Mutations in a nanobody modelled against a DUF2470 domain-containing protein

The target was a DUF2470 domain-containing protein from Gemmatimonadota, and the sequence used may represent one domain of it. Its site centred on a largely nonpolar helical surface, bordered by an N-terminal strand and several loops. Nothing was measured, and every structure and binding outcome reported here came from computation.

Target sequence: MTTETTSALAPADVLAATRDFFLGDDRMVDAWVDTESDTHIAFCTFRGNLSVAAFPDPAGPDGTRIRVTTLREEGIVPRLLAYLALAHARPSNVGP

Starting nanobody sequence: QVQLQESGGGLVQPGGSLRLSCAASGRTSGIILMSWFRQAPGKEREFVATAMVVYDGEFYADSVQGRFTVSRDNAKNTVYLQMNSLKPEDTAVYYCAIDKPEDDGRFKMYWGQGTQVTVSS

Residues are numbered sequentially along each chain, without an antibody numbering scheme. In the starting model, the nanobody's L33 (CDR1) lay against target P78 and R79. In CDR2, T50 met P78, M52 met A82, and F59 spanned M1, T3, V77, P78 and L81. Framework F47 covered target E74 and G75, while framework D62 made a backbone hydrogen bond with E74 despite their shared charge. From CDR3, D99 and R106 formed salt bridges with target R79 and D26, respectively, M109 touched R79, and F107 rested on R79, A82, Y83 and L86. All mutations were made in the nanobody, each on the running best.

Trial 1. E102D in CDR3 was predicted to be tolerated, and the starting design remained the running best. Neither glutamate nor the shorter aspartate made a lasting contact with the target, which probably explains why a change that kept the charge mattered little. Elsewhere, the nanobody's F107 lost contact with target R79.

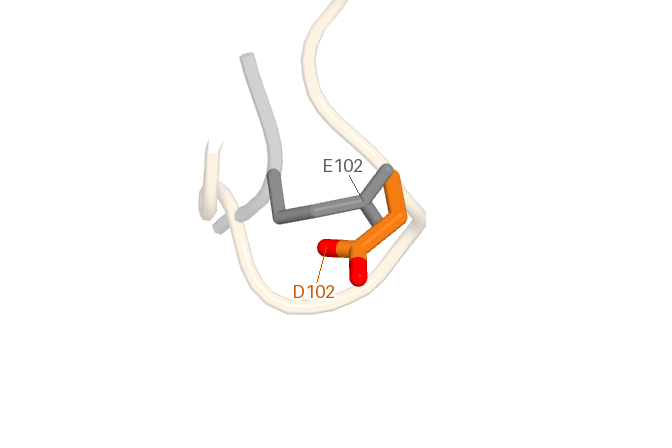
E102D, with the old binder laid onto the new pose and no target residue near enough to draw; in the close-ups, old side chains are gray, new ones orange and target residues blue. Throughout, dashed lines are the polar contacts of just the one model drawn; the text goes by what most predictions agree on, which may be fewer bonds.

Trial 2. F107D in CDR3 left the ranking about the same and was not kept. The phenylalanine had covered target R79, A82, Y83 and L86, whereas aspartate only grazed M28. The nanobody's V54 gained contacts with A82 and L86, and its F47 with P78, which may have offset the loss of the ring.

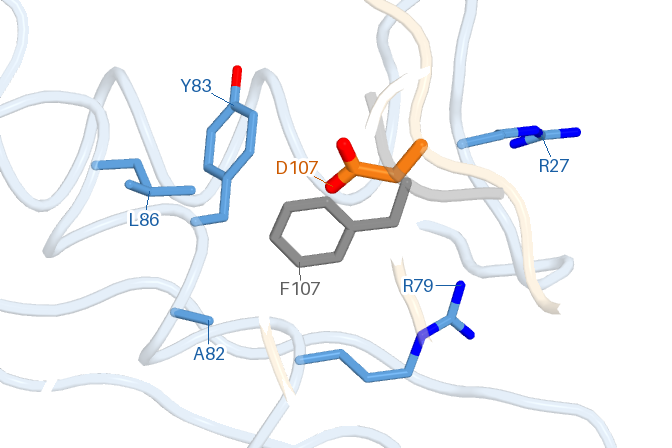
F107D with target R27, R79, A82, Y83 and L86.

Trial 3. F59W in CDR2, combined with R106K in CDR3, was disfavored by the calculation and discarded. Tryptophan retained target M1, T3, V77 and P78 and added a hydrogen bond to the E74 backbone, but it lost L81. Lysine stayed against target D26 without arginine's salt bridge, and the nanobody's F107 lost R79. Either mutation could have been responsible.

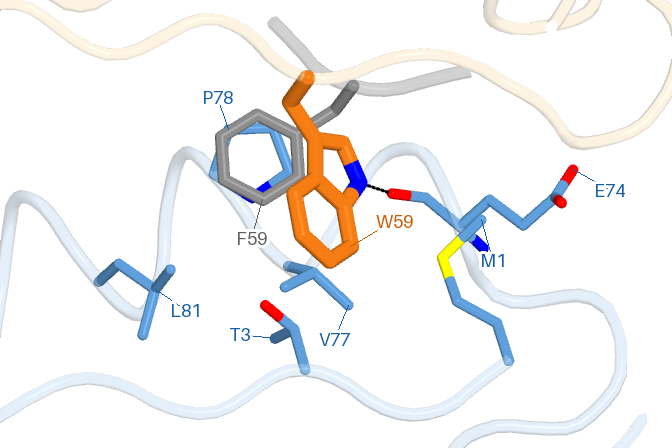
F59W with target M1, T3, E74, V77, P78 and L81.

Trial 4. With M109R in CDR3, the modelled interaction was essentially unchanged, so the starting design stood. Methionine had packed against target R79, while arginine placed a second positive charge near it. The nanobody's F59 also lost target M1. The contacts did not explain why these changes carried no evident cost.

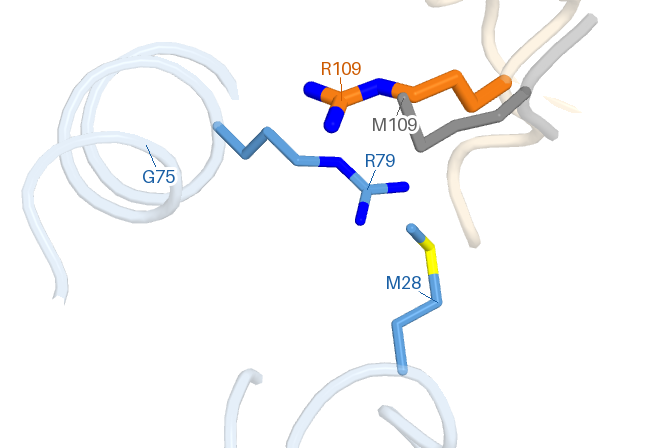
M109R with target M28, G75 and R79.

Trial 5. K108Y in CDR3 was neutral in the calculation and was not retained. Neither lysine nor tyrosine engaged the target consistently, suggesting that this side chain lay outside the interface. Elsewhere, the nanobody's E44 formed a salt bridge with target R47, its F47 reached P78, and its F107 lost R79.

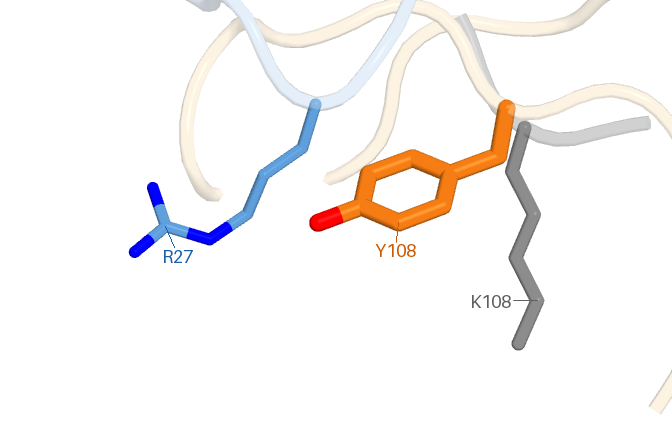
K108Y with target R27.

Trial 6. M52Y in CDR2 ranked level with the running best and did not replace it. Tyrosine kept methionine's contact with target A82, and it both packed against P78 and hydrogen-bonded to its backbone. The nanobody also gained contacts from E44 to target R47 and from F47 to P78. However, its L33 lost P78 and its F59 lost L81, so the larger ring may simply have redistributed the packing.

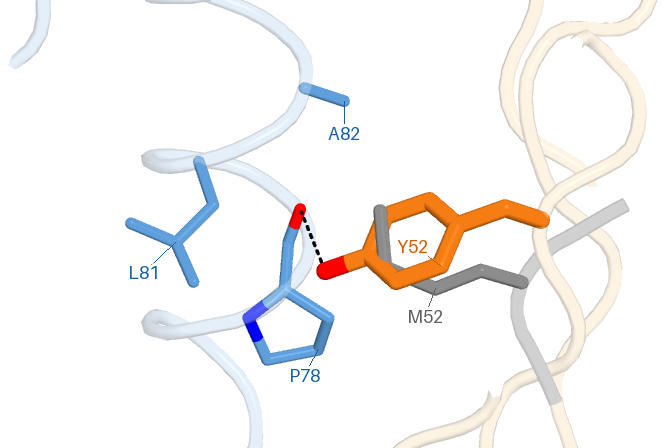
M52Y with target P78, L81 and A82.

Trial 7. Y55L in CDR2, together with M109R in CDR3, was predicted to be advantageous, and the double mutant became the running best. Tyrosine had only brushed target A85, whereas leucine packed against both L81 and A85, and the neighboring V54 gained target A82. R109 kept the contact that methionine had made with target R79, despite their like charges. Because M109R alone had been neutral, a closer fit of leucine to the nonpolar helix was the likelier cause, although Y55L was not tested by itself.

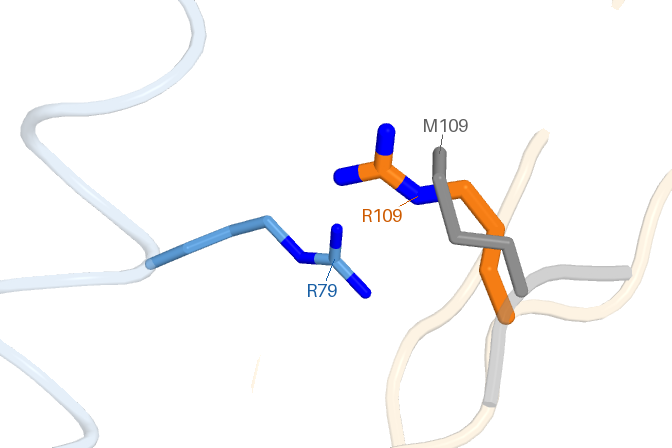
M109R with target R79.

Trial 8. The pairing of F59Y in CDR2 with D99Y in CDR3 ranked far worse and was dropped. Y59 kept target M1, V77, P78 and L81 but lost T3. Y99 lay against target R79 but could not reproduce aspartate's salt bridge, and the binding pose shifted. Loss of the charge pair was a plausible cause, though this trial could not separate the two mutations.

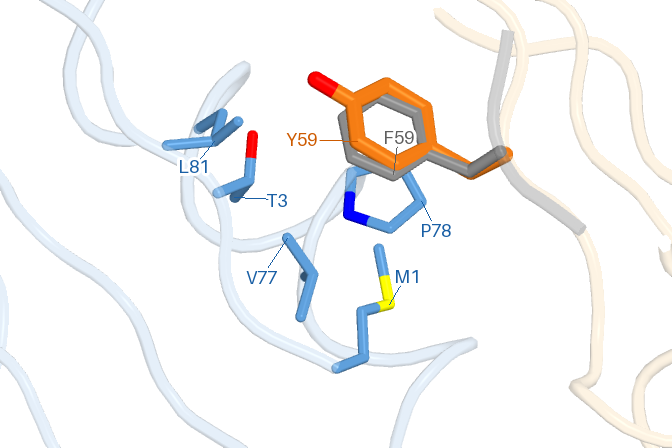
F59Y with target M1, T3, V77, P78 and L81.

Trial 9. D99L and R109K, both in CDR3, were predicted to be severely damaging and were not kept. The variant could not be placed on the target with confidence, so its contacts were unknown. Both original residues had met target R79, D99 through a salt bridge. Leucine removed the negative charge while lysine preserved the positive one, which may have left like charges facing each other with nothing to offset them.

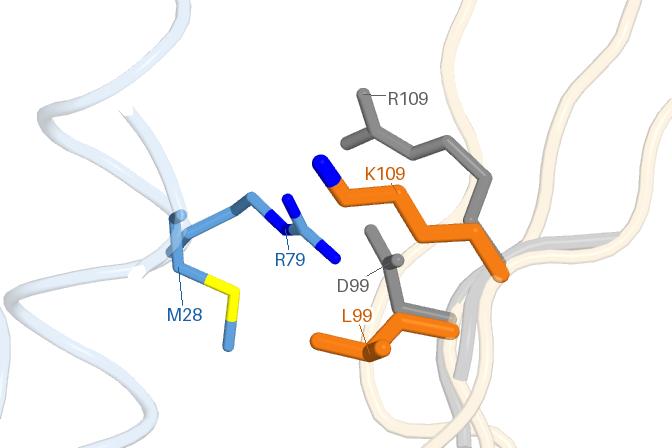
D99L and R109K laid onto the earlier design's pose, with target M28 and R79.

Trial 10. L33F in CDR1 was strongly disfavored by the calculation, leaving the running best in place. Leucine had fitted against target P78 and R79, but no reliable pose emerged with phenylalanine. Both side chains are hydrophobic, so the size or rigid shape of the ring was the more probable difficulty.

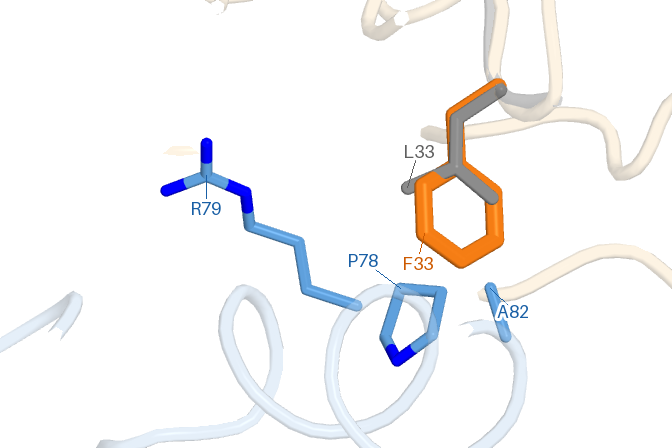
L33F laid onto the earlier design's pose, with target P78, R79 and A82.

Trial 11. When D99M and P101I were combined in CDR3, the modelled interaction got weaker, and the pair was discarded. Methionine replaced the salt bridge to target R79 with packing alone. Isoleucine grazed target L86 and R90, where proline had made no regular contact, and the nanobody's V54 gained L86. A third setback involving the loss of D99 pointed to its charge, although each had included a second mutation.

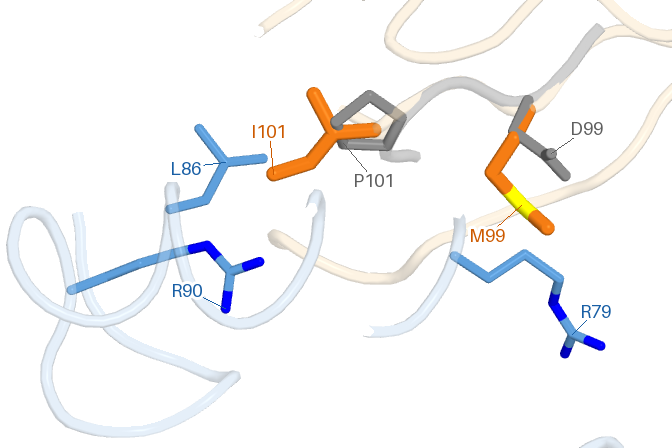
D99M and P101I with target R79, L86 and R90.

Trial 12. A variant carrying L55V in CDR2 and F107M in CDR3 was predicted to bind worse and was not retained. The shorter valine lost leucine's contacts with target L81 and A85. Methionine gave up the ring's packing on A82, Y83 and L86 and only skimmed M28 and R79. The pose moved, and the nanobody's M52, V54 and F59 lost P78, A82 and T3, respectively. The earlier tolerance of F107D cast suspicion on L55V, but that result had come from a different background.

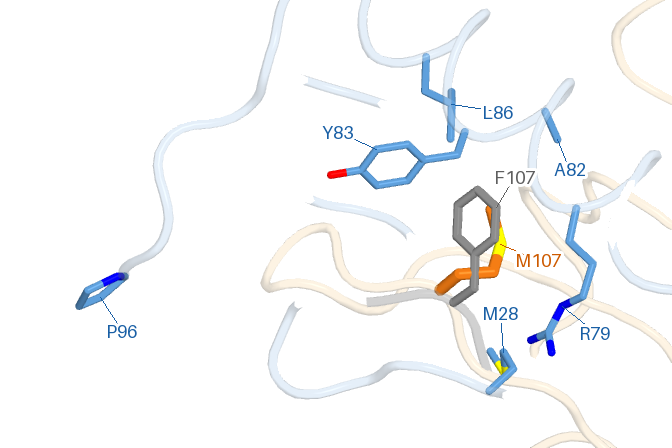
F107M with target M28, R79, A82, Y83, L86 and P96.

Trial 13. T50S and F59Y, both in CDR2, were predicted to be tolerated but were not adopted. Serine met target P78 as threonine had, and tyrosine held T3, P78 and L81 while losing M1 and V77. The nanobody's F47 gained P78 and its D62 made a backbone hydrogen bond with E74, whereas M52 lost P78 and L55 lost L81. This tolerance of F59Y suggested that D99Y had caused most of the decline in trial 8.

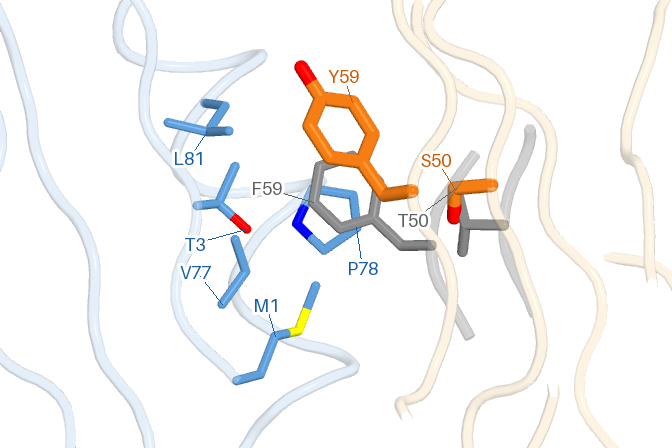
T50S and F59Y with target M1, T3, V77, P78 and L81.

Trial 14. P101Y in CDR3 made no appreciable difference to predicted binding, and the running best stood. Unlike proline, tyrosine reached target L86 and R90, and the nanobody's G105 gained a backbone hydrogen bond with R90. Its I32 lost L86, however, so the new contacts may largely have substituted for an existing one.

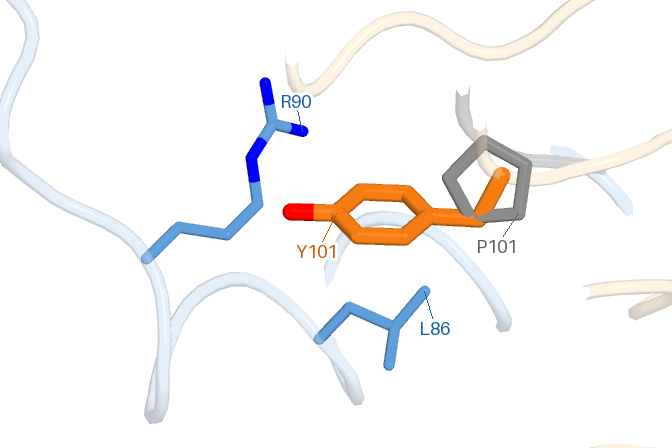
P101Y with target L86 and R90.

Trial 15. L33W in CDR1 ranked far below the running best and was dropped. As with phenylalanine, the calculation found no dependable pose. A second aromatic side chain with the same outcome supported the inference that the space leucine occupied against target P78 and R79 could not take a bulky ring.

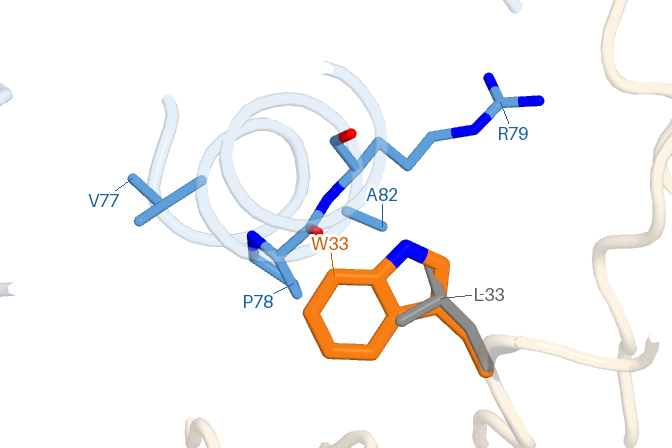
L33W laid onto the earlier design's pose, with target V77, P78, R79 and A82.

Trial 16. For P101E in CDR3, the ranking hardly moved, and proline was retained. Glutamate made marginal contact with target L86 and formed no salt bridge with nearby R90. The nanobody's V54 took over from I32 against L86. Position 101, where proline had been clear of the target, appeared too peripheral for an added charge to matter.

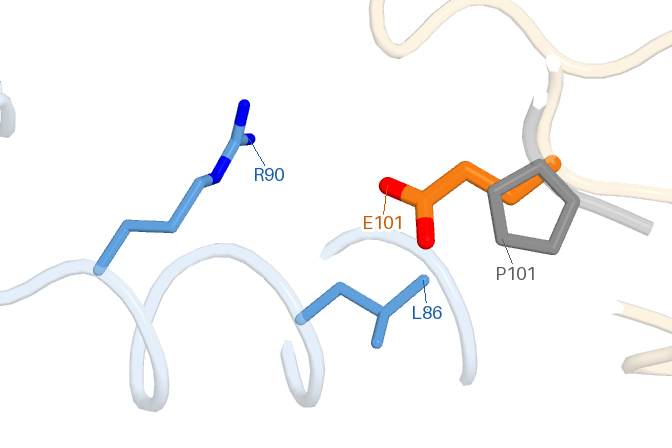
P101E with target L86 and R90.

Trial 17. G57R in CDR2 was favored by the calculation and was carried forward as the new running best. Glycine had made no sustained contact, whereas arginine hydrogen-bonded to target T3 and to the backbone of E4. Its long side chain and multiple hydrogen-bond donors probably suited this strand, extending the interface without displacing other contacts.

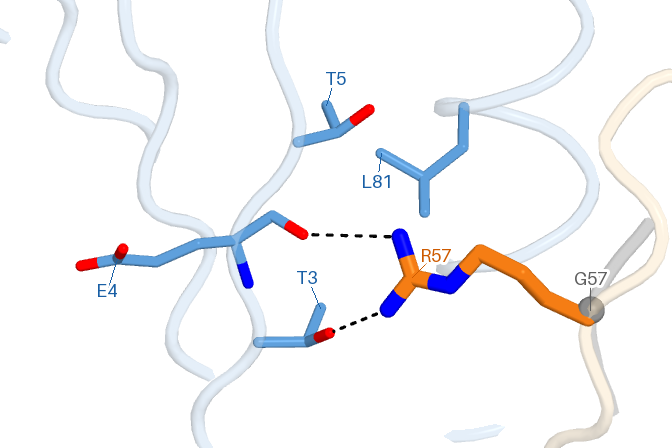
G57R with target T3, E4, T5 and L81.

Trial 18. P101V in CDR3 was predicted to bind about as well as the running best and was not kept. Valine added only a faint contact with target L86, which proline had lacked, and the nanobody's R106 formed a salt bridge with target D26. Like the other single mutations here, it suggested a permissive position that contributed little.

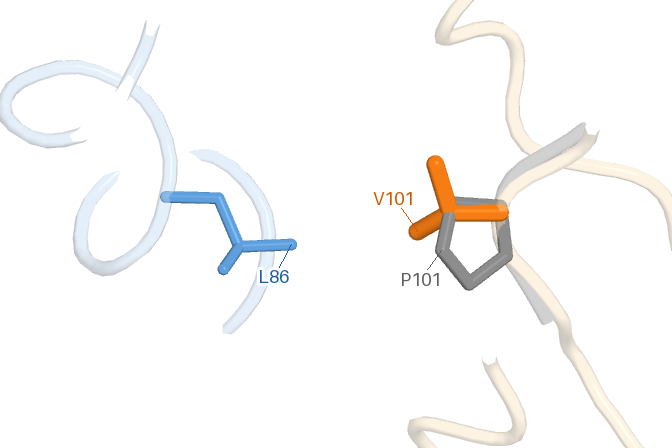
P101V with target L86.

Trial 19. I32A in CDR1, accompanied by D104E in CDR3, was tolerated in the calculation without displacing the running best. Alanine lost isoleucine's packing on target L86 and only grazed A82. Glutamate just reached target R90, which aspartate had not engaged. The nanobody's L33 replaced V54 against A82. The contact between I32 and L86 therefore appeared dispensable, at least in this combination.

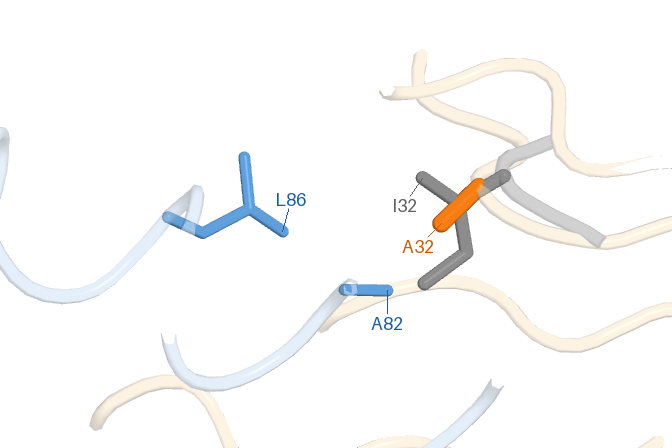
I32A with target A82 and L86.

The best design overall came from trial 17 and carried Y55L, G57R and M109R. It ranked far better than the starting design, and its interface was predicted with moderate confidence.

Final nanobody sequence: QVQLQESGGGLVQPGGSLRLSCAASGRTSGIILMSWFRQAPGKEREFVATAMVVLDREFYADSVQGRFTVSRDNAKNTVYLQMNSLKPEDTAVYYCAIDKPEDDGRFKRYWGQGTQVTVSS

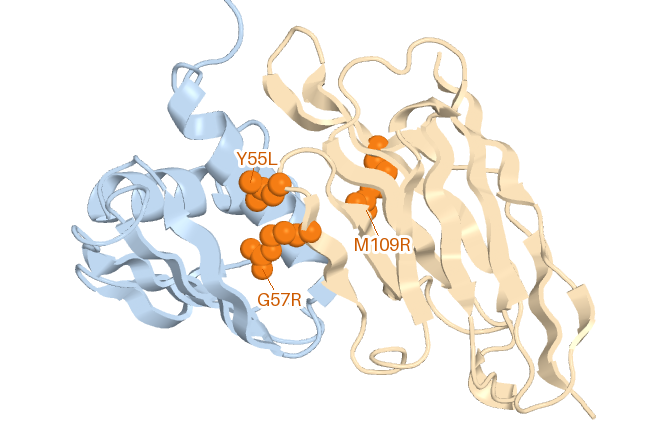
The final complex, with the target in pale blue, the nanobody in pale orange and the side chains that differ from the start as orange spheres.

Taken together, the predictions favored a binder that covered the target's nonpolar helical surface with closely fitting side chains. Leucine suited nanobody position 33 against target P78 and R79, and leucine at 55 appeared to suit L81 and A85. Position 59 accepted phenylalanine or tyrosine near target T3, P78 and L81, with the nanobody's M52 and V54 adding cover around A82. Two polar interactions complemented this packing: aspartate at 99 paired with target R79, and arginine at 57 hydrogen-bonded to T3 and the E4 backbone. Nanobody positions 101, 102 and 108 accepted changes without predicted benefit, and even the extensive contacts of F107 were dispensable in the starting design.

The predictions argued most strongly against aromatic residues at nanobody position 33 and against removing the negative charge at 99, although the latter was only tested alongside other mutations. Valine at 55 with methionine at 107, and tryptophan at 59 with lysine at 106, were also disfavored as pairs.